The binder covers one face of a helix in the target, a DUF465 domain-containing protein from Alphaproteobacteria. Leucine, valine and alanine make up much of this surface, with charged side chains along its edges and at both ends. A 90-residue minibinder lays two helices against it.

Target: MDDSNSNEPLLPSKETLLAELVQLRARHAELEGALLDAQESGRPDLLEIARLKKLKLSVKDRIAWVEDALTPDIIA

Starting binder: QETEKEEIILIALRAIAKMARGFIRKMREIEREERRERRRRRRRRRRHHHHHHHGSKRERRLRMKKKMMREFKRGVAGIAQIVLIILSNS

This is the structural model for those sequences.
């Protein structure tokens, strides 16, 4: 049996999910700042603003998924 | 197991420190711009000129400061909550 290469981790651990959650929250804060800068610019770029909003939503969705994956520890 | 928890706490502290430095840097930039505007207004008063759009600019900056503070507090609180969970479970 070869295990020289793993395609992906089998299942994220609680610690891995918590580390990802920290990175996601920091990423969300970065996107909020970038969005503020783009919206307050003297030359707002509507395409860039839309792209940043989509990225922010994607990060928010990922945060929700990670929090759900952690929920059984909180409830059970 | 303890090493993994310590690693996550270090990652969280590093993220908070980065966010705090960015927040302070931006606040200082806004304050420098406010100082420059005050100097321009003083020069105009000496020459009996009227102000242009200062009220609108000041309101926009105050709004931006408030939004920045809110987002900073939210971000730090979210990360701090993760750290508290880890510490309470040790």
């Amino acid at each position: 049996m070869d295990d020289s290469n793993s395609n992906e981790p089998l299942l994220p651990s609680k610690e891995t999910l918590l580390a990802e959650l920290v990175q996601l929250r920091a990423r969300h804060a970065e996107l909020e700042g970038a969005l503020l800068d783009a919206q307050e610019s003297g030359r707002p770029d509507l395409l860039e603003i839309a792209r940043l909003k989509k990225l922010k939503l994607s990060v928010k969705d990922r945060i929700a998924w990670v929090e759900d994956a952690l929920t059984p520890d909180i409830i059970a | 197991q303890e090493t993994e928890k310590e690693e996550i706490i270090l990652i969280a502290l590093r993220a908070i420190a980065k966010m705090a430095r960015g927040f302070i840097r931006k606040m200082r930039e806004i304050e420098r711009e406010e100082r420059r505007e005050r100097r321009r207004r003083r020069r105009r008063r000496r020459r009996h000129h009227h102000h242009h759009h200062h009220g609108s600019k000041r309101e926009r900056r105050l709004r931006m400061k408030k939004k920045m503070m809110r987002e900073f507090k939210r971000g730090v609180a979210g990360i701090a909550q993760i750290v508290l969970i880890i510490l309470s479970n040790s």

Structures and outcomes here are computed rather than measured, with each effect inferred by comparing modelled interfaces. All mutations are in the binder, and each candidate is judged against the parent, the best design so far.

What happens when Lys5 goes to Ser and Ala12 to Met in the first helix?

Prediction: The candidate is a poorer predicted binder. Lys5 only grazes target Glu15 in the parent, while Ala12 rests on target Val22. The candidate has no reliable pose. Methionine may crowd the valine, though either mutation could be responsible.

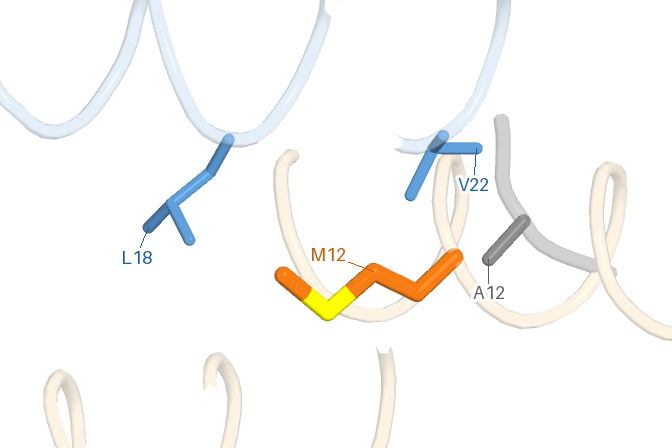
Ala12 to Met near target Leu18 and Val22, with the old side chain gray, the new one orange and target residues blue. In every panel, a dashed line is a polar contact in that particular model; the description keeps to bonds found in a majority of the models.

Does Arg60 to Lys, in the second helix, make a difference?

Prediction: It is an equally good predicted binder, or nearly so. Neither side chain holds a lasting contact with the target, and the positive charge is preserved. The parent stays.

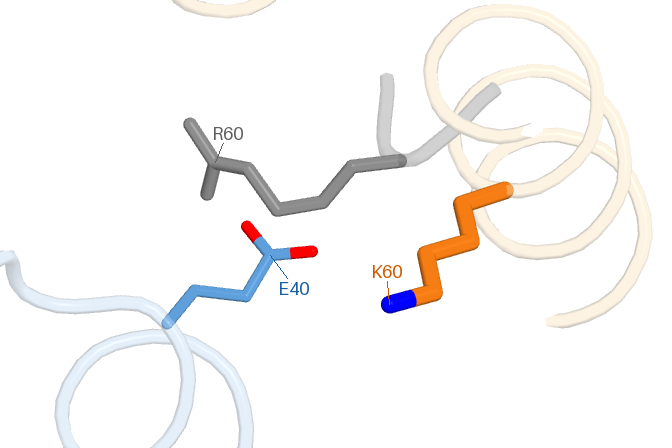
Arg60 to Lys, shown with target Glu40.

What about Lys26 to Arg, in the first helix?

Prediction: This is a far better predicted binder. Lysine forms a salt bridge with target Asp37. Arginine keeps it, lies against target Gly33 and hydrogen-bonds to that glycine's backbone. Glycine leaves the helix backbone exposed, which probably suits arginine's broad, flat tip and extra hydrogen-bond donors. Arg26 is carried forward.

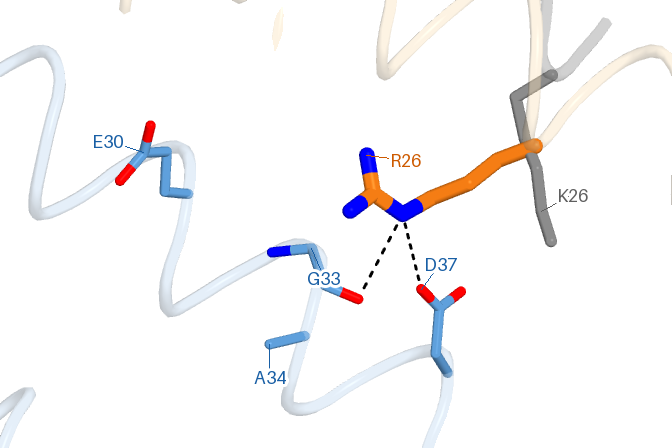
Lys26 to Arg beside target Glu30, Gly33, Ala34 and Asp37.

How does the binder fare with Ile8 to Val and Gly78 to Glu, one in each helix?

Prediction: The pair makes a better predicted binder. Val8 retains isoleucine's contacts with target Glu15 and Ala19 and adds target Leu18. Where Gly78 hardly reaches target Arg25, glutamate lies along it and forms a salt bridge. Binder Ile86 also meets target Leu18, although binder Arg25 loses a salt bridge to target Asp37. Closer packing and charge pairing could both contribute, and both mutations join the parent.

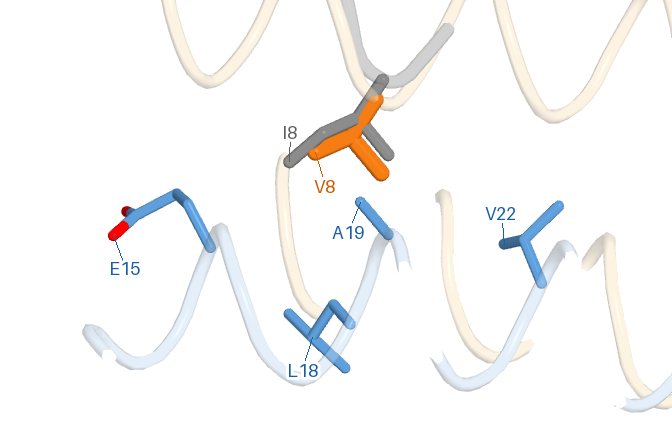
Ile8 to Val among target Glu15, Leu18, Ala19 and Val22.

Glu71, in the second helix, sits near target Glu32. What follows from Glu71 to His?

Prediction: Predicted binding is essentially unchanged. Histidine removes the meeting of like charges and rests against target Glu32, so relieving that repulsion is apparently not enough by itself. The parent keeps Glu71.

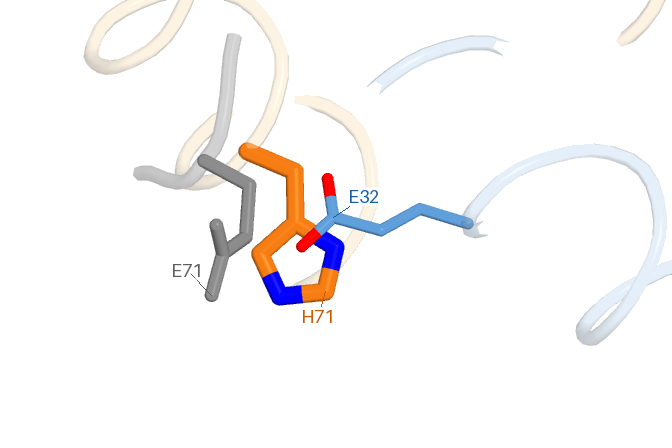
Glu71 to His next to target Glu32.

What comes of Ala15 to Ser together with Ile82 to Phe?

Prediction: A far poorer predicted binder results. In the parent, Ala15 lightly brushes target Val22 and Ala26, and Ile82 nestles among target Leu18, Leu21 and Val22. No dependable pose emerges for the candidate. A rigid ring may overfill this hydrophobic patch, or serine's hydroxyl may sit badly beside it.

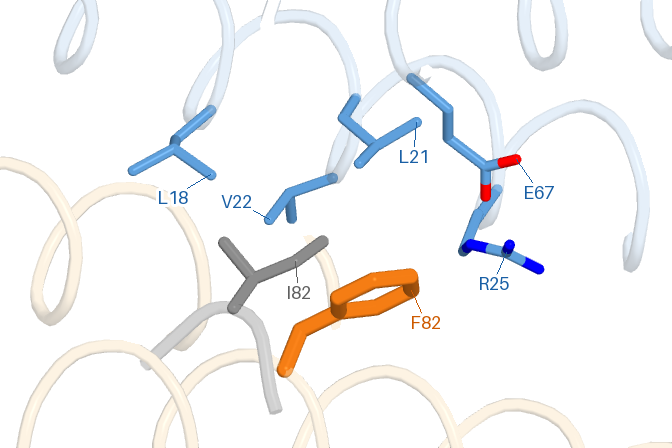
Ile82 to Phe with target Leu18, Leu21, Val22, Arg25 and Glu67.

Glu4, early in the first helix, lies close to target Glu15. What does Glu4 to Tyr do?

Prediction: The candidate is a much poorer predicted binder. Tyrosine still touches target Glu15 and removes the like-charge pairing, but binder Val8 loses contact with target Glu15 and Leu18. The bulky ring may shift this end of the helix, costing more than the charge relief gains.

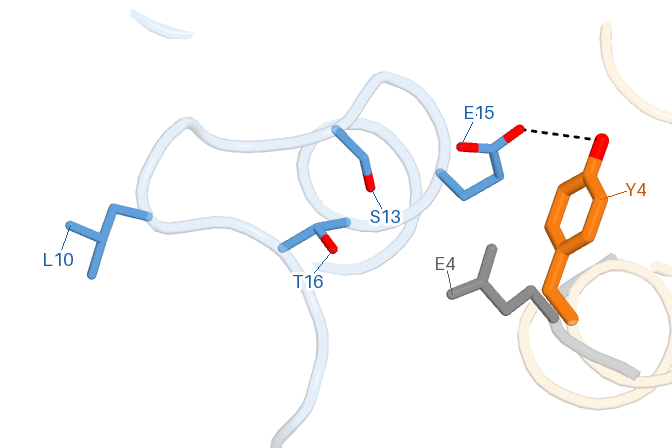
Glu4 to Tyr near target Leu10, Ser13, Glu15 and Thr16.

How does Ile82 to Leu, a swap between isomers, compare?

Prediction: It is a far poorer predicted binder. Leucine keeps target Leu21 and Val22 but misses target Leu18. Binder Val8 also lets go of target Glu15 and Leu18, and binder Ile11 moves from target Val22 to Gln23. Since size and hydrophobicity barely change, the patch seems to select for shape, favoring isoleucine's branch close to the backbone.

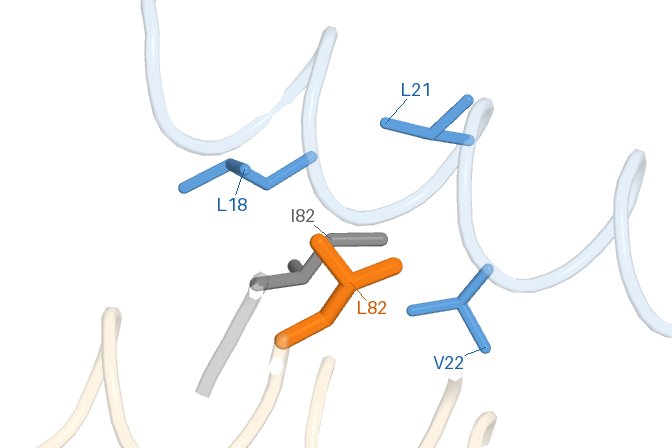
Ile82 to Leu against target Leu18, Leu21 and Val22.

What is the effect of Glu2 to Leu, in the opening loop, with Met68 to Gln, in the second helix?

Prediction: Together they give a better predicted binder. Position 2 has no steady target contact either way. Met68 leans on target Leu36, and glutamine keeps that contact while settling against target Gly33 and hydrogen-bonding to its backbone. Binder Lys67 also reaches target Leu36, while Arg26 gives up its bonds to target Gly33 and Asp37. Glutamine's amide is the likelier source of the gain, though it is not tested alone. Both mutations are kept.

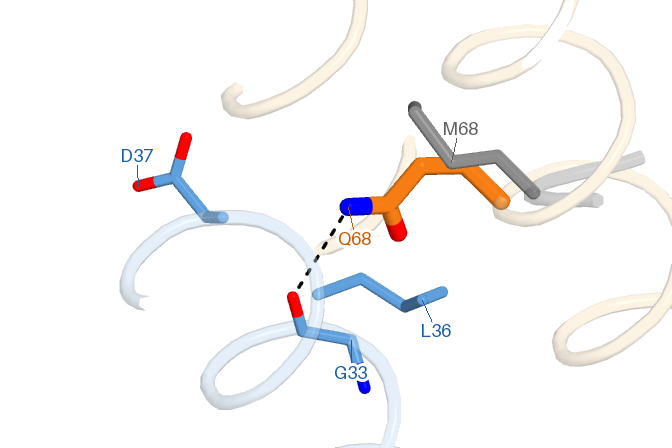
Met68 to Gln with target Gly33, Leu36 and Asp37, the old binder laid onto the new pose.

Does Ala80 to Met, in the second helix, change anything?

Prediction: The candidate is neither a better nor a poorer predicted binder. Neither residue engages the target, so the added hydrophobic bulk presumably has nothing there to cover. Ala80 stays.

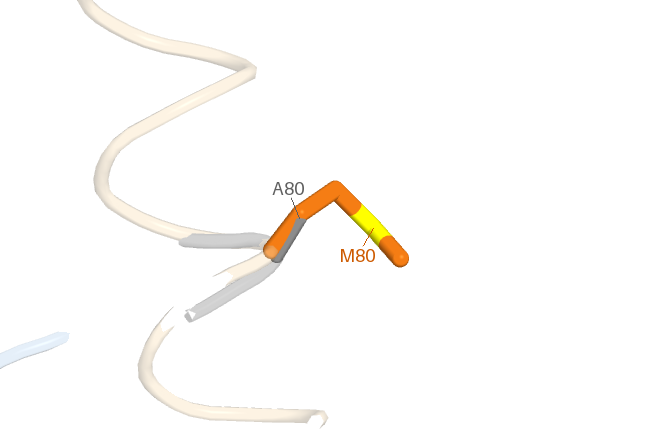
Ala80 to Met, with no target residue close enough to draw.

Where do Gly22 to Arg and Glu78 to Asp lead?

Prediction: They yield a poorer predicted binder. Arg22 lies against target Glu30, which glycine scarcely touches. Asp78 preserves the packing and salt bridge with target Arg25, and binder Arg26 regains its bridge to target Asp37. These contacts do not explain the decline, and the parent stands.

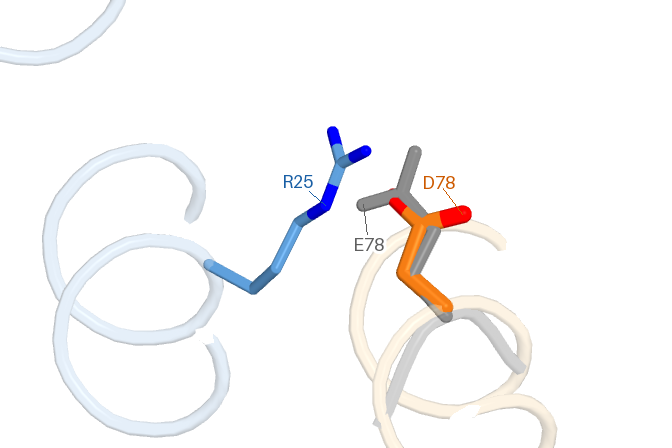
Glu78 to Asp facing target Arg25.

What if Ala15 goes to Leu and Ile79 to Tyr?

Prediction: This candidate is a far poorer predicted binder. Ala15 and Ile79 face target Val22 and Ala26 from different helices, with Ile79 also touching target Arg25. The candidate cannot be placed with confidence. Enlarging both side chains may leave too little room for the helices to close on the target.

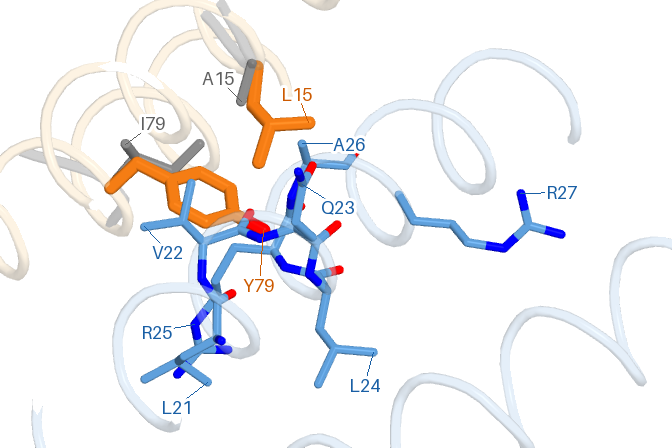
Ile79 to Tyr and Ala15 to Leu around target Val22, Arg25 and Ala26, the candidate laid onto the parent's pose.

How do Val8 to Ser and Ala12 to Leu, a helical turn apart, work out?

Prediction: The result is a much poorer predicted binder. The parent's Val8 covers target Glu15, Leu18 and Ala19, and Ala12 meets target Val22, but the candidate finds no convincing pose. Serine offers less nonpolar surface, and leucine may crowd the valine, as methionine may have earlier. Neither effect is isolated.

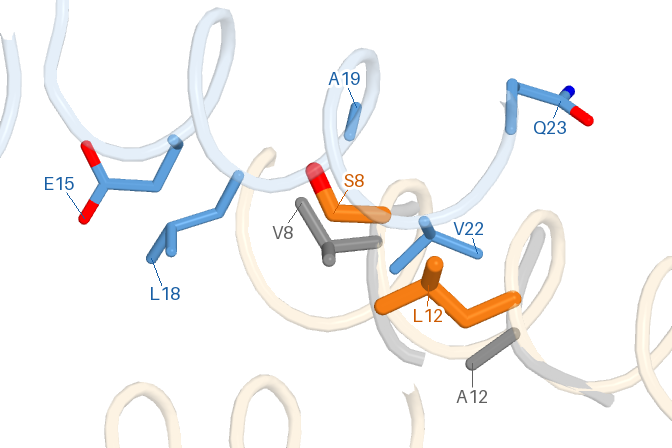
Val8 to Ser and Ala12 to Leu near target Glu15, Leu18, Ala19 and Val22, the candidate laid onto the parent's pose.

And Lys18 to Leu, combined with Ile79 to Ser?

Prediction: These make a far poorer predicted binder. Lys18 only skims target Glu30 in the parent, whereas Ile79 is seated on target Val22, Arg25 and Ala26. The candidate's placement is uncertain. Losing isoleucine's hydrophobic cover seems the larger disturbance, although the lost lysine charge may also matter.

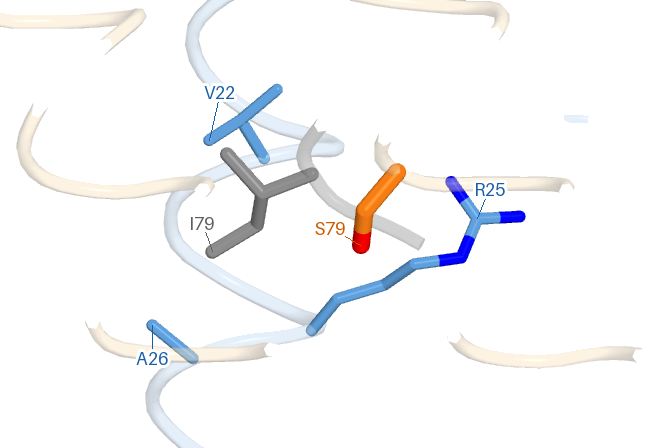
Ile79 to Ser beside target Val22, Arg25 and Ala26.

What do Glu71 to Tyr and Gly75 to Trp bring to the second helix?

Prediction: With both, the candidate is a much poorer predicted binder. Glu71 lies against target Glu32 in the parent, and Gly75 just reaches target Ala29. No trustworthy pose remains. Glycine may allow a close approach that tryptophan blocks, but tyrosine could share the responsibility.

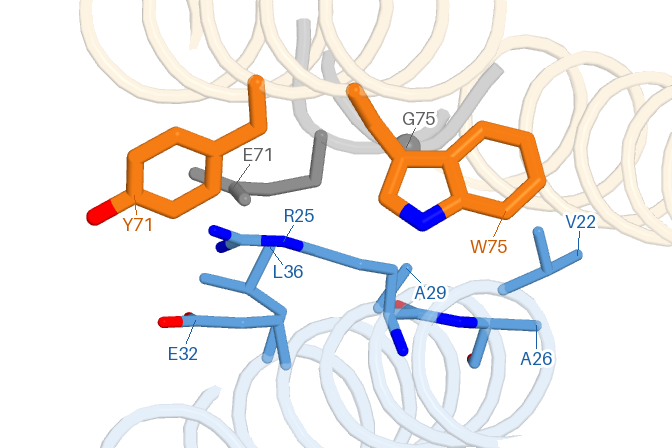
Glu71 to Tyr and Gly75 to Trp along target Arg25, Ala29, Glu32 and Leu36.

How does Met19 to Phe fare alongside Glu78 to Met?

Prediction: The pair gives a far poorer predicted binder. The parent's Met19 lies over target Ala26 and Ala29, and Glu78 pairs with target Arg25. The candidate has no well-defined pose. Methionine cannot make that salt bridge, and phenylalanine may adapt less readily to the shallow alanine surface.

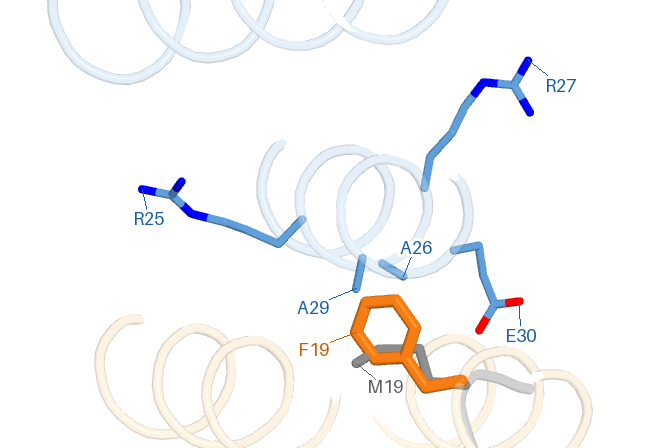
Met19 to Phe near target Ala26, Ala29 and Glu30, the candidate laid onto the parent's pose.

What does Glu71 to Ile do?

Prediction: It makes a better predicted binder. Isoleucine stays against target Glu32 without the like charge and extends onto target Ala29, which binder Met19 releases. Because histidine also removes the charge yet brings no gain, the benefit probably lies in compact hydrophobic packing on the alanine. Ile71 enters the parent.

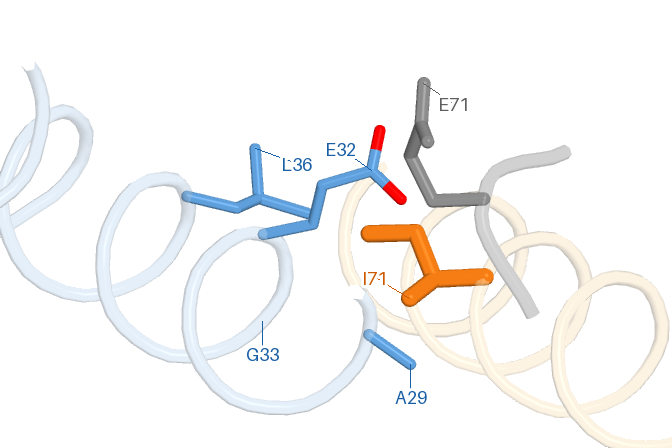
Glu71 to Ile with target Ala29, Glu32, Gly33 and Leu36.

What follows from Glu4 to Lys with Lys67 to Arg?

Prediction: This is about as good a predicted binder as the parent. Lys4 still touches target Glu15 and ends the like-charge pairing, but forms no salt bridge and loses glutamate's hydrogen bond to target Ser13. Arg67 rests on target Leu36 as lysine does. Gains and losses may cancel, and neither mutation is kept.

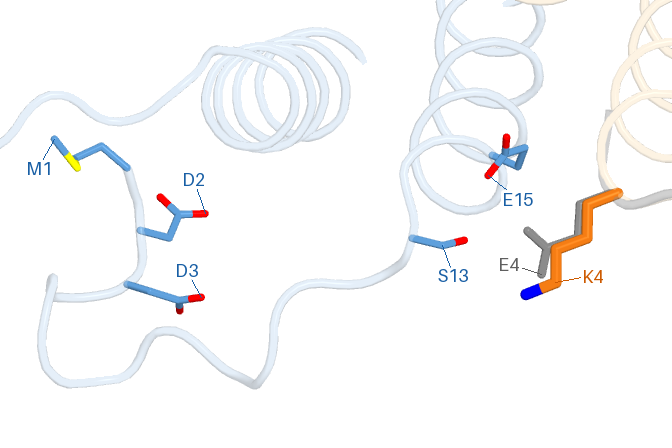
Glu4 to Lys near target Asp2, Asp3, Ser13 and Glu15.

The best design overall carries Glu2 to Leu, Ile8 to Val, Lys26 to Arg, Met68 to Gln, Glu71 to Ile and Gly78 to Glu. It is a far better predicted binder than the start, with a confidently modelled interface.

Final binder: QLTEKEEVILIALRAIAKMARGFIRRMREIEREERRERRRRRRRRRRHHHHHHHGSKRERRLRMKKKQMRIFKRGVAEIAQIVLIILSNS

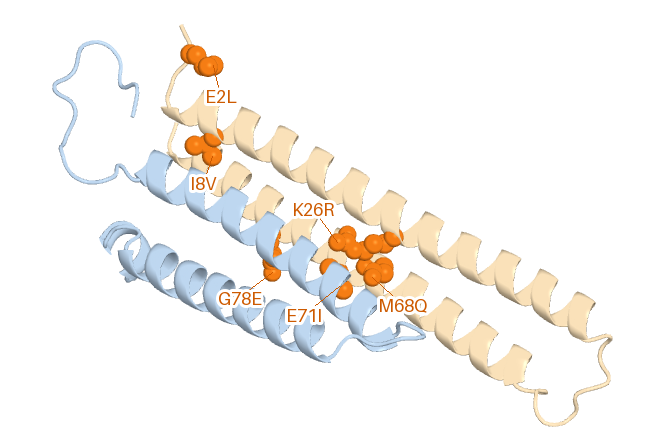
The final complex, with the target pale blue, the binder pale orange and side chains that differ from the start as orange spheres.

Against this target, the predictions favor closely fitted aliphatic side chains over target Leu18, Leu21, Val22 and Ala26, supplied by binder Val8, Ile11, Ala12, Met19, Ile79, Ile82 and Ile86. Binder Ile71 extends that cover to target Ala29. Around it they favor polar partners: binder Glu78 for target Arg25, and binder Arg26 and Gln68 by target Gly33. In the final model, Arg26 forms salt bridges with target Glu30 and Asp37, while Gln68 hydrogen-bonds to the target's Gly33 backbone and to Asp37.

The predictions disfavor leucine at binder position 82 and tyrosine at position 4. On the weaker evidence of paired mutations, they also argue against bulk at binder positions 12, 15 and 75, aromatic rings at 19, 79 and 82, and serine at 8 or 79. Removing a like charge appears to offer little unless the replacement also fits the surface.